A glutamate on a helix of human Alsin (ALS2) is the most distinctive residue of this site: in the starting model, the hydroxyl groups of a nanobody's CDR2 loop gather around its carboxylate. Every structure here is a prediction, and every outcome is inferred from those predictions, with nothing measured.

The Alsin target sequence: GYIASLHELATTERRFYSKLSDIKSQILRPLLSLENLGTTTTVQLLQEVASRFSKLCYLIGQHGASLSSFLHGVKEARSLVILKHSSLFLDSYTEYCTSITNFLVMGGFQLLAKPAIDFLNKNQELLQDLSEVNDENTQLMEILNTLFFLPIRRLHNYAKVLLKLATCFEVASPEYQKLQDSSSCYECLALHLGRK

The starting nanobody (VHH): QVQLVETGGGLVQPGGSLRLSCTASGFTFTQYAMNWVRQAPGKGLEWLSGITPTGYSTTYADSVKGRFTISRDNAKNTLYLQMNSLQPDDTAVYFCAKGGRYFDYLESPDAFDIWGQGTQVTVSS

The two are predicted to dock like this:
Amino acid sequence: GYIASLHELATTERRFYSKLSDIKSQILRPLLSLENLGTTTTVQLLQEVASRFSKLCYLIGQHGASLSSFLHGVKEARSLVILKHSSLFLDSYTEYCTSITNFLVMGGFQLLAKPAIDFLNKNQELLQDLSEVNDENTQLMEILNTLFFLPIRRLHNYAKVLLKLATCFEVASPEYQKLQDSSSCYECLALHLGRK
Amino acid sequence: QVQLVETGGGLVQPGGSLRLSCTASGFTFTQYAMNWVRQAPGKGLEWLSGITPTGYSTTYADSVKGRFTISRDNAKNTLYLQMNSLQPDDTAVYFCAKGGRYFDYLESPDAFDIWGQGTQVTVSS
């Protein structure tokens, strides 16, 4: 039902927040602390990626906390809580996707200096675990691409949950239309950002 | 000897404007995100704004969005805060603080390790 779907969203959002936080703390922060990371241009592009990644992590954490507080508060259910943060999420995802695309188009992780590549190779098991790549033969660069596109993949999940929530209302109702419209926005954005 | 020095504070009437400057030395300024933080009398630290090492991206607390503008001049190793439409609630000591190699949206002001001495801004009716 509706409450079960909201609980699922809250639980998965908290887990996704934890995964993004781990990527930030265990990969991004240590990587960017290295003295010899690469050319000035490469470092600047990666710094923009990390900053936008951190913003997504913050927004997702706040969203998960808001959902959990709502469900535990036993207050008037606001079936549209996820919609209150929709524009902030869509803008932040677009900014992030732009930053990672700019980084990858310019050569991406392949242009990092040897100390950075050595750090990433040393942590390949962690990277594979965080990215949820199943094939142990997957190359480092593919693991990194998968890892940093996890936020884009999450957009499909939001679209699915919103559509599931919509089925709890009559097709002619305002609640149904709002949820279906929001689901369409997330799916459209996911497809657009995925083409890049 | 890492050092940040703020200037530009003072007394201003409500609705007025001030521009704060922060001059950095002893580290490669262009490689670090930078922040402005304030502390009102008897209150805790309030993060106000942050800027990426390149200056391309900026972020603001809701309390100052639209009124304050953060910027940096990497050639002069200087960080700025343009403050417009100042109100009595903006009265505080304003600090610049050195961030990390990228702007970390989750980093608390308590985690910053290099700060300036602060500059007093007083908004008086």

Residues are numbered sequentially along each chain, not by an antibody scheme. The glutamate is Alsin's Glu48, hydrogen-bonded by the binder's Thr52, Thr54 and Ser57. CDR3, from Arg101 to Leu106, covers a neighbouring, mostly helical surface, where Alsin mixes the basic Lys24, Arg29 and Lys55 with the less polar Leu32, Ala50 and Tyr58. Each variant is compared with its parent, the best design up to that point.

## Leu106Phe

With Leu106Phe applied, binding to Alsin is presumably enhanced. The leucine in CDR3 rests against the target's Lys24, Cys57 and Tyr58, and phenylalanine keeps these partners while also reaching Alsin's Tyr17. A flat ring probably fills this tyrosine-lined patch more fully than a branched aliphatic chain does. That seems to outweigh the losses nearby: the binder's Arg101 gives up its hydrogen bond to the backbone of target Leu34, and its Asp104 no longer lies against target Lys24. Phe106 is carried forward.

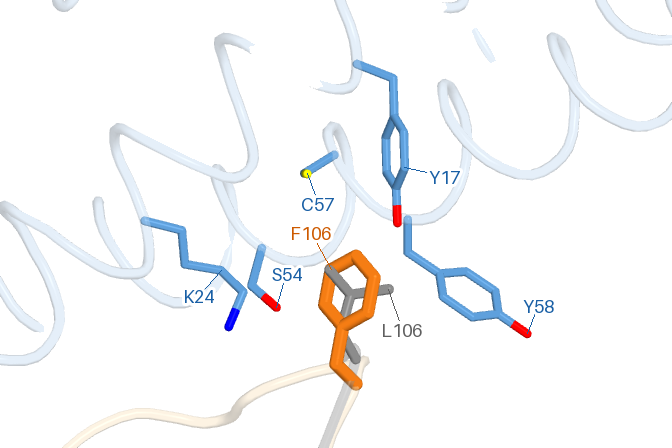
Leu106Phe, with the old side chain in gray, the new one in orange, and Alsin's Tyr17, Lys24, Ser54, Cys57 and Tyr58 in blue. In every panel, a dashed line is a polar contact in that particular model; the description keeps to bonds found in a majority of the models.

## Thr52Lys

Thr52Lys likely makes the nanobody a much looser binder than its parent. The threonine sits against Alsin's Glu48 and hydrogen-bonds to it, whereas the lysine variant cannot be placed reliably on the target. A positive charge beside a glutamate looks attractive on paper, but lysine is probably too long for a spot where a short hydroxyl side chain already meets the carboxylate. Thr52 stays.

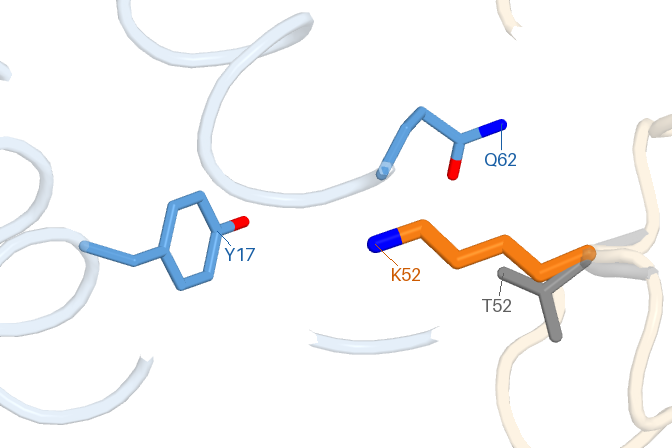
Thr52Lys, with the parent laid onto the variant's pose and Alsin's Tyr17 and Gln62 drawn.

## Glu107Asp

The Glu107Asp variant's affinity probably rises above the parent's. The glutamate in CDR3 has no steady partner, while aspartate forms a salt bridge with Alsin's Arg29. The charge is the same, so the likely advantage is a shorter, less mobile side chain that holds the carboxylate in the right place. The binder's Tyr102 now also leans on that arginine, and its Arg101 and Asp104 regain their contacts with target Leu34 and Lys24. This variant becomes the parent.

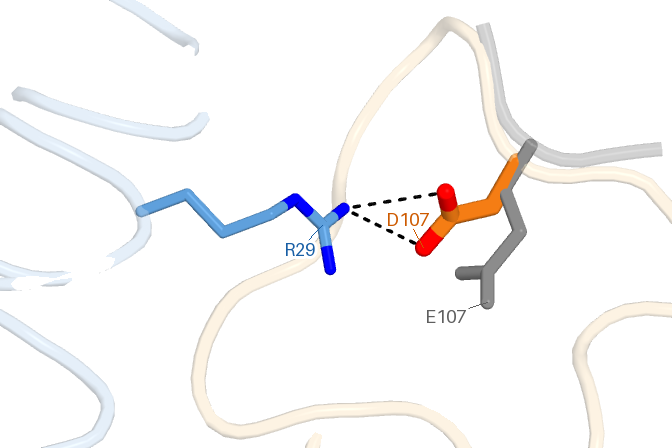
Glu107Asp, shown with Alsin's Arg29.

## Thr54Asn

With Thr54Asn applied, binding is presumably reduced. The CDR2 threonine touches Alsin's Gln44 and hydrogen-bonds to its Glu48. Asparagine keeps the hydrogen bond but leaves the glutamine to lie against the glutamate, with which the binder's Tyr56 loses contact. The larger amide may be crowding the loop. CDR3 shifts too, gaining contacts with target Ser51 and Ser54 while its Arg101 lets go of target Leu32 and Leu34. The change is dropped.

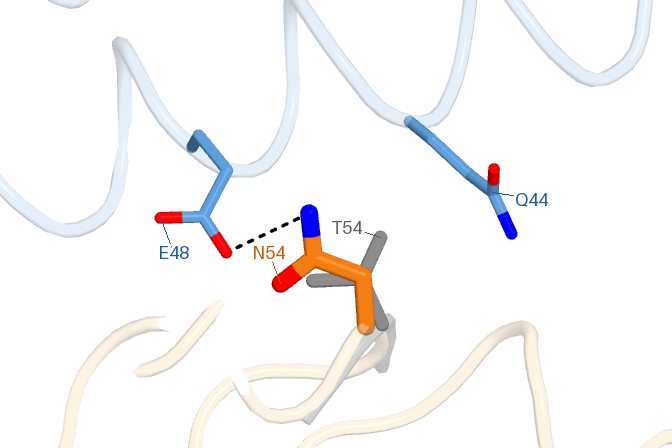
Thr54Asn, shown with Alsin's Gln44 and Glu48.

## Thr54Gly

Thr54Gly likely leaves the nanobody neither tighter nor looser than the parent. Glycine only grazes Alsin's Gln44 and has no hydroxyl for Glu48, and the binder's Phe106 loses a contact with target Ser54. In exchange, the backbone of binder Tyr56 hydrogen-bonds to target Glu48, and binder Arg101 pairs with target Glu35. Glycine's flexibility may let the main chain stand in for the missing hydroxyl. The parent is retained.

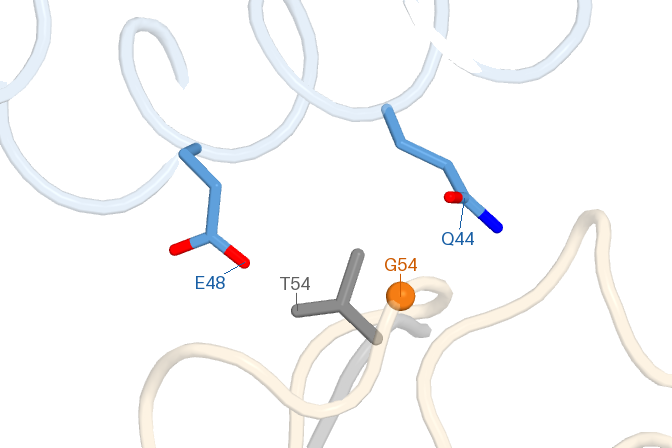
Thr54Gly, with target residues Gln44 and Glu48.

## Phe103Ser

The Phe103Ser variant's affinity probably sinks far below the parent's, and the model finds no convincing way to dock it. In the starting complex, this CDR3 residue hydrogen-bonds to Alsin's Ser51 through its backbone, which serine could do as well, so the contacts do not explain the result. The ring may support the shape of the loop itself. Phe103 is kept.

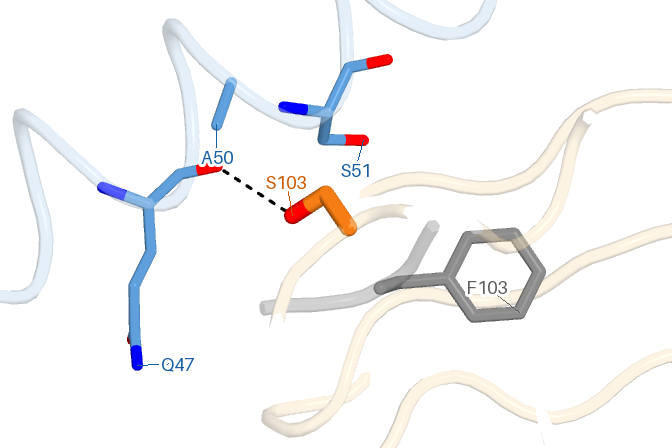
Phe103Ser, shown with Alsin's Gln47, Ala50 and Ser51.

## Thr54Ser

With Thr54Ser in place, binding is presumably stronger. Serine does what threonine does, touching Alsin's Gln44 and hydrogen-bonding to its Glu48. The difference appears in CDR1, where the backbone of Thr30 gains a hydrogen bond to target Gln44. Removing the methyl group plausibly lets the loops settle more closely while the hydroxyl stays engaged. The serine is carried forward.

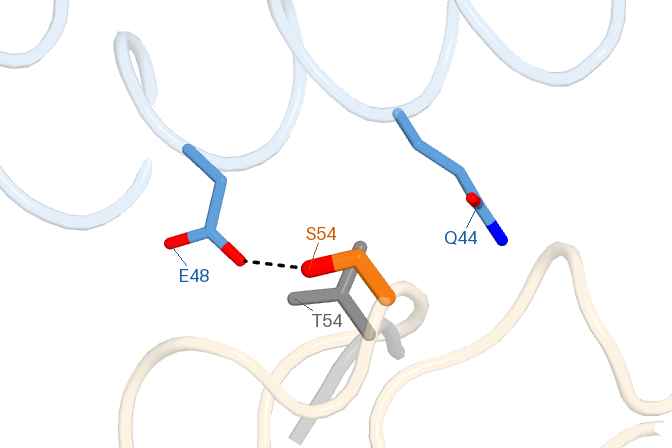
Thr54Ser, alongside Alsin's Gln44 and Glu48.

## Ser54Ala

Ser54Ala in the binder likely loosens binding greatly. The parent's serine engages Alsin's Gln44 and Glu48, and with its hydroxyl removed no trustworthy complex emerges. The hydroxyl cannot be strictly required, since glycine is tolerated. One reading is that the position needs to satisfy the glutamate without crowding it: serine and threonine do so directly, glycine allows a backbone substitute, asparagine bonds but is bulkier, and alanine offers neither a donor nor the flexibility. Serine remains.

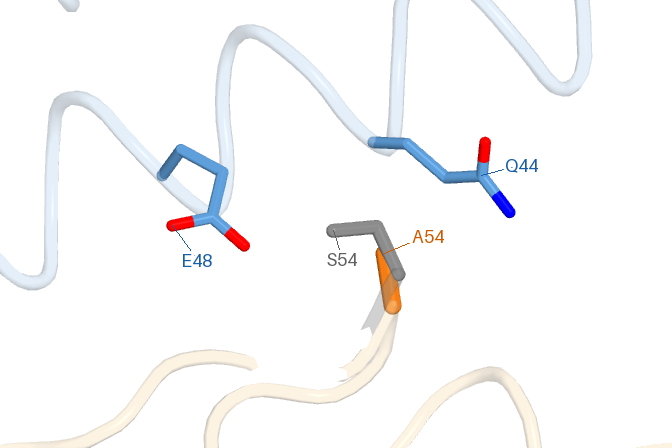
The binder's Ser54Ala change, with Alsin's Gln44 and Glu48.

## Tyr102Ala

The Tyr102Ala variant's affinity probably falls far below the parent's. This CDR3 tyrosine lies across Alsin's Arg29, Leu32, Gln47 and Ala50, bridging separate helical stretches. With alanine, the binder's position on the target becomes uncertain. A methyl group cannot cover that surface, which suggests that the ring is a main anchor. The parent keeps Tyr102.

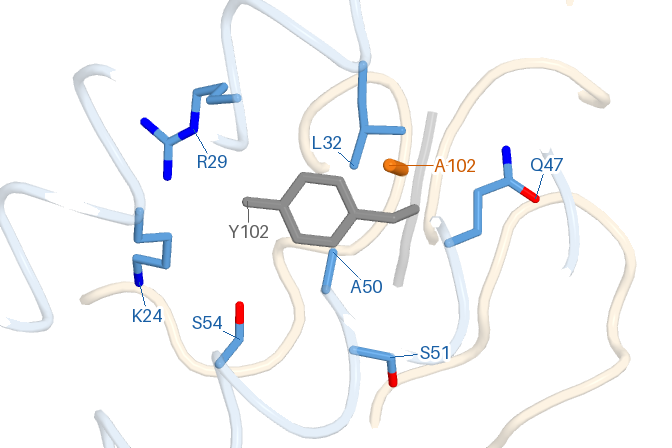
Tyr102Ala, with target residues including Arg29, Leu32, Gln47 and Ala50.

## Thr59Asp

With Thr59Asp applied, binding is presumably maintained. The CDR2 threonine makes no lasting contact, whereas aspartate forms salt bridges with Alsin's Arg52 and Lys55 and rests against the lysine. Among other rearrangements, the binder's Ser57 trades its hydrogen bond to target Arg52 for simple packing. That trade, together with the cost of stripping water from charged groups, may cancel the benefit of the ion pairs. The change is not adopted.

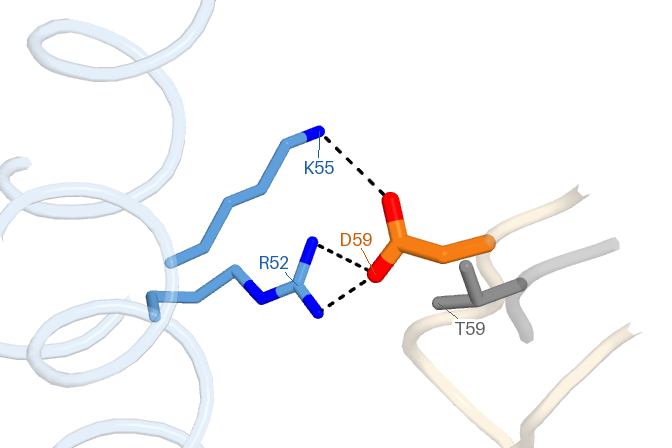
Thr59Asp, shown with Alsin's Arg52 and Lys55.

## Ser57Lys

Ser57Lys likely makes a far looser binder than the parent. The CDR2 serine hydrogen-bonds to both Glu48 and Arg52 of Alsin, a job suited to a hydroxyl, which can donate and accept. The lysine variant has no dependable bound arrangement. Its length, and a positive charge brought close to the arginine, are plausible causes. Ser57 stays.

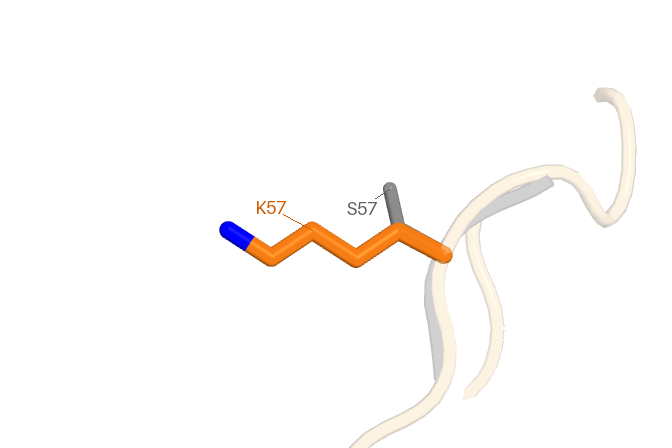
Ser57Lys, with the parent laid onto the variant's pose and no Alsin residue near enough to draw.

## Thr59Tyr

The Thr59Tyr variant's affinity probably climbs above the parent's. Where threonine has no steady partner, tyrosine hydrogen-bonds to Alsin's Ser51 and lies along its Lys55, although the bond from binder Thr30 to target Gln44 is lost. Set beside the aspartate result, this suggests that covering the lysine's aliphatic stem and reaching the serine is worth more here than pairing charges. Tyr59 joins the parent.

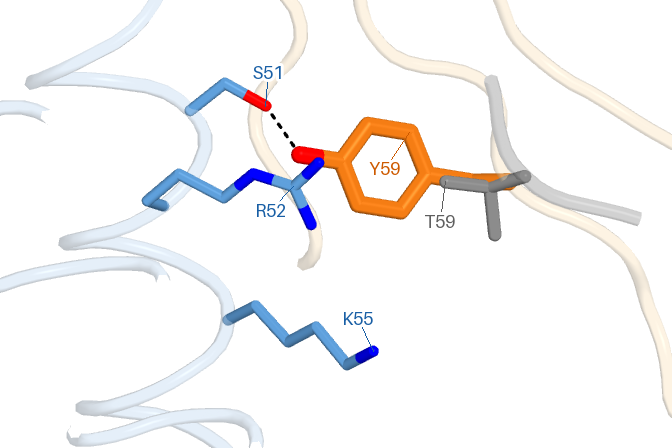
Thr59Tyr, shown with Alsin's Ser51, Arg52 and Lys55.

## Tyr102Trp

With Tyr102Trp applied, binding is presumably weakened. Tryptophan keeps the tyrosine's contacts with Alsin's Arg29, Leu32, Gln47 and Ala50, and extends to its Lys24 and Ser54. Polar contacts suffer, however: the binder loses the salt bridge from Asp107 to target Arg29, the hydrogen bond from Tyr59 to target Ser51, and the one from the Gln31 backbone to target Gln47. The larger ring seems to gain surface by nudging other groups out of register. Tyrosine is retained.

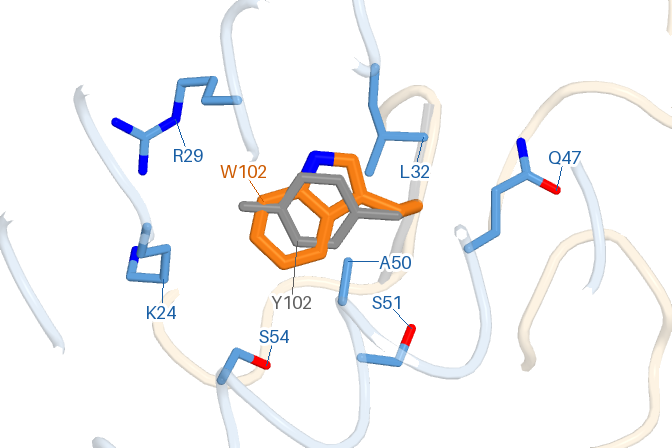
Tyr102Trp, with target residues including Lys24, Arg29, Leu32, Gln47 and Ser54.

## Arg101Ile

Arg101Ile likely makes binding neither tighter nor looser. Like the arginine, isoleucine touches Alsin's Leu32 and hydrogen-bonds through its backbone to Alsin's Gln47. It gives up the bond to the backbone of target Leu34 and picks up contact with target Ser33. Elsewhere, the binder's Gln31, Asp104 and Asp107 lose contacts with target Gln47, Lys24 and Arg29, respectively. Nonpolar packing may compensate, though the contacts do not fully account for the even result. The parent keeps Arg101.

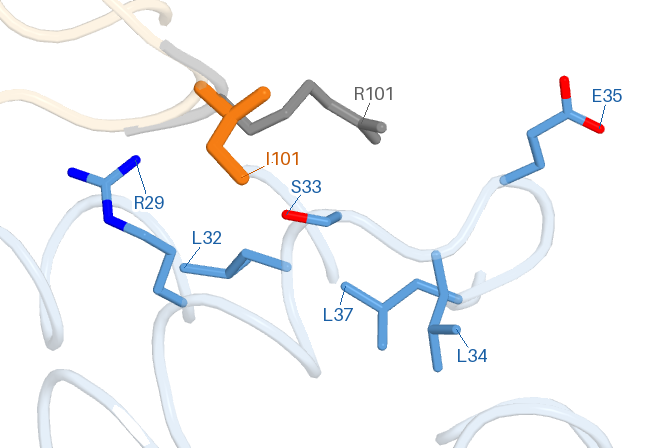
Arg101Ile, with target residues including Leu32, Ser33, Leu34 and Glu35.

## Phe106Trp

The Phe106Trp variant's affinity probably drops below the parent's. Tryptophan still meets Alsin's Tyr17, Lys24 and Tyr58 but no longer touches its Cys57, and the binder's Tyr59 comes away from target Lys55. The patch appears to have a preferred size, which leucine underfills and the indole exceeds. Phe106 stays.

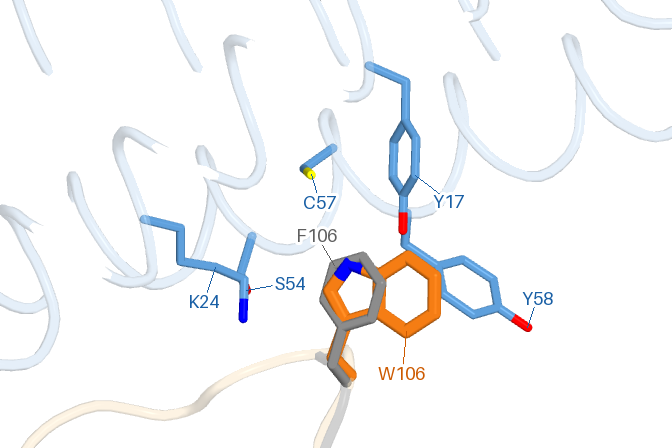
Phe106Trp, shown with Alsin's Tyr17, Lys24, Ser54, Cys57 and Tyr58.

## The resulting design

The best design of the series combines Thr54Ser, Thr59Tyr, Leu106Phe and Glu107Asp. It is predicted to bind far better than the starting nanobody, and its interface is modelled with confidence.

Its sequence: QVQLVETGGGLVQPGGSLRLSCTASGFTFTQYAMNWVRQAPGKGLEWLSGITPSGYSTYYADSVKGRFTISRDNAKNTLYLQMNSLQPDDTAVYFCAKGGRYFDYFDSPDAFDIWGQGTQVTVSS

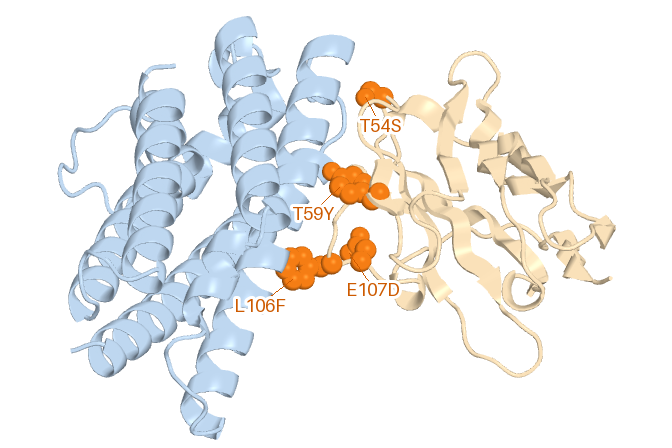
The whole final complex, with Alsin in pale blue, the nanobody in pale orange, and the side chains that differ from the start as orange spheres.

## What Alsin asks of a binder

Around Alsin's Glu48, the predictions favor short hydroxyl side chains in CDR2: threonine at 52 and serine at 54 and 57. Lysine at 52 or 57 and alanine at 54 are strongly disfavored. Asparagine at 54 carries a smaller penalty, and glycine there only matches threonine. At binder position 59, a tyrosine reaching target Ser51 and Lys55 is preferred to an added negative charge.

In CDR3, they favor aromatic rings of moderate size: Tyr102 over Alsin's Leu32 and Ala50, and Phe106 among its Tyr17, Cys57 and Tyr58. Tryptophan is disfavored at both, as are the smaller residues tried. The binder's Phe103 is worth keeping despite its lack of side-chain contact, while position 101 accepts arginine or isoleucine. Aspartate suits binder position 107 better than glutamate, pairing with target Arg29. The binder's Asp104, paired with target Lys24 and Arg29, and its Tyr105, against target Ser54, Lys55 and Tyr58, also carry the modelled interface, although no variant tests them. Throughout, the predictions favor side chains that fit without disturbing their neighbours over extra bulk or charge.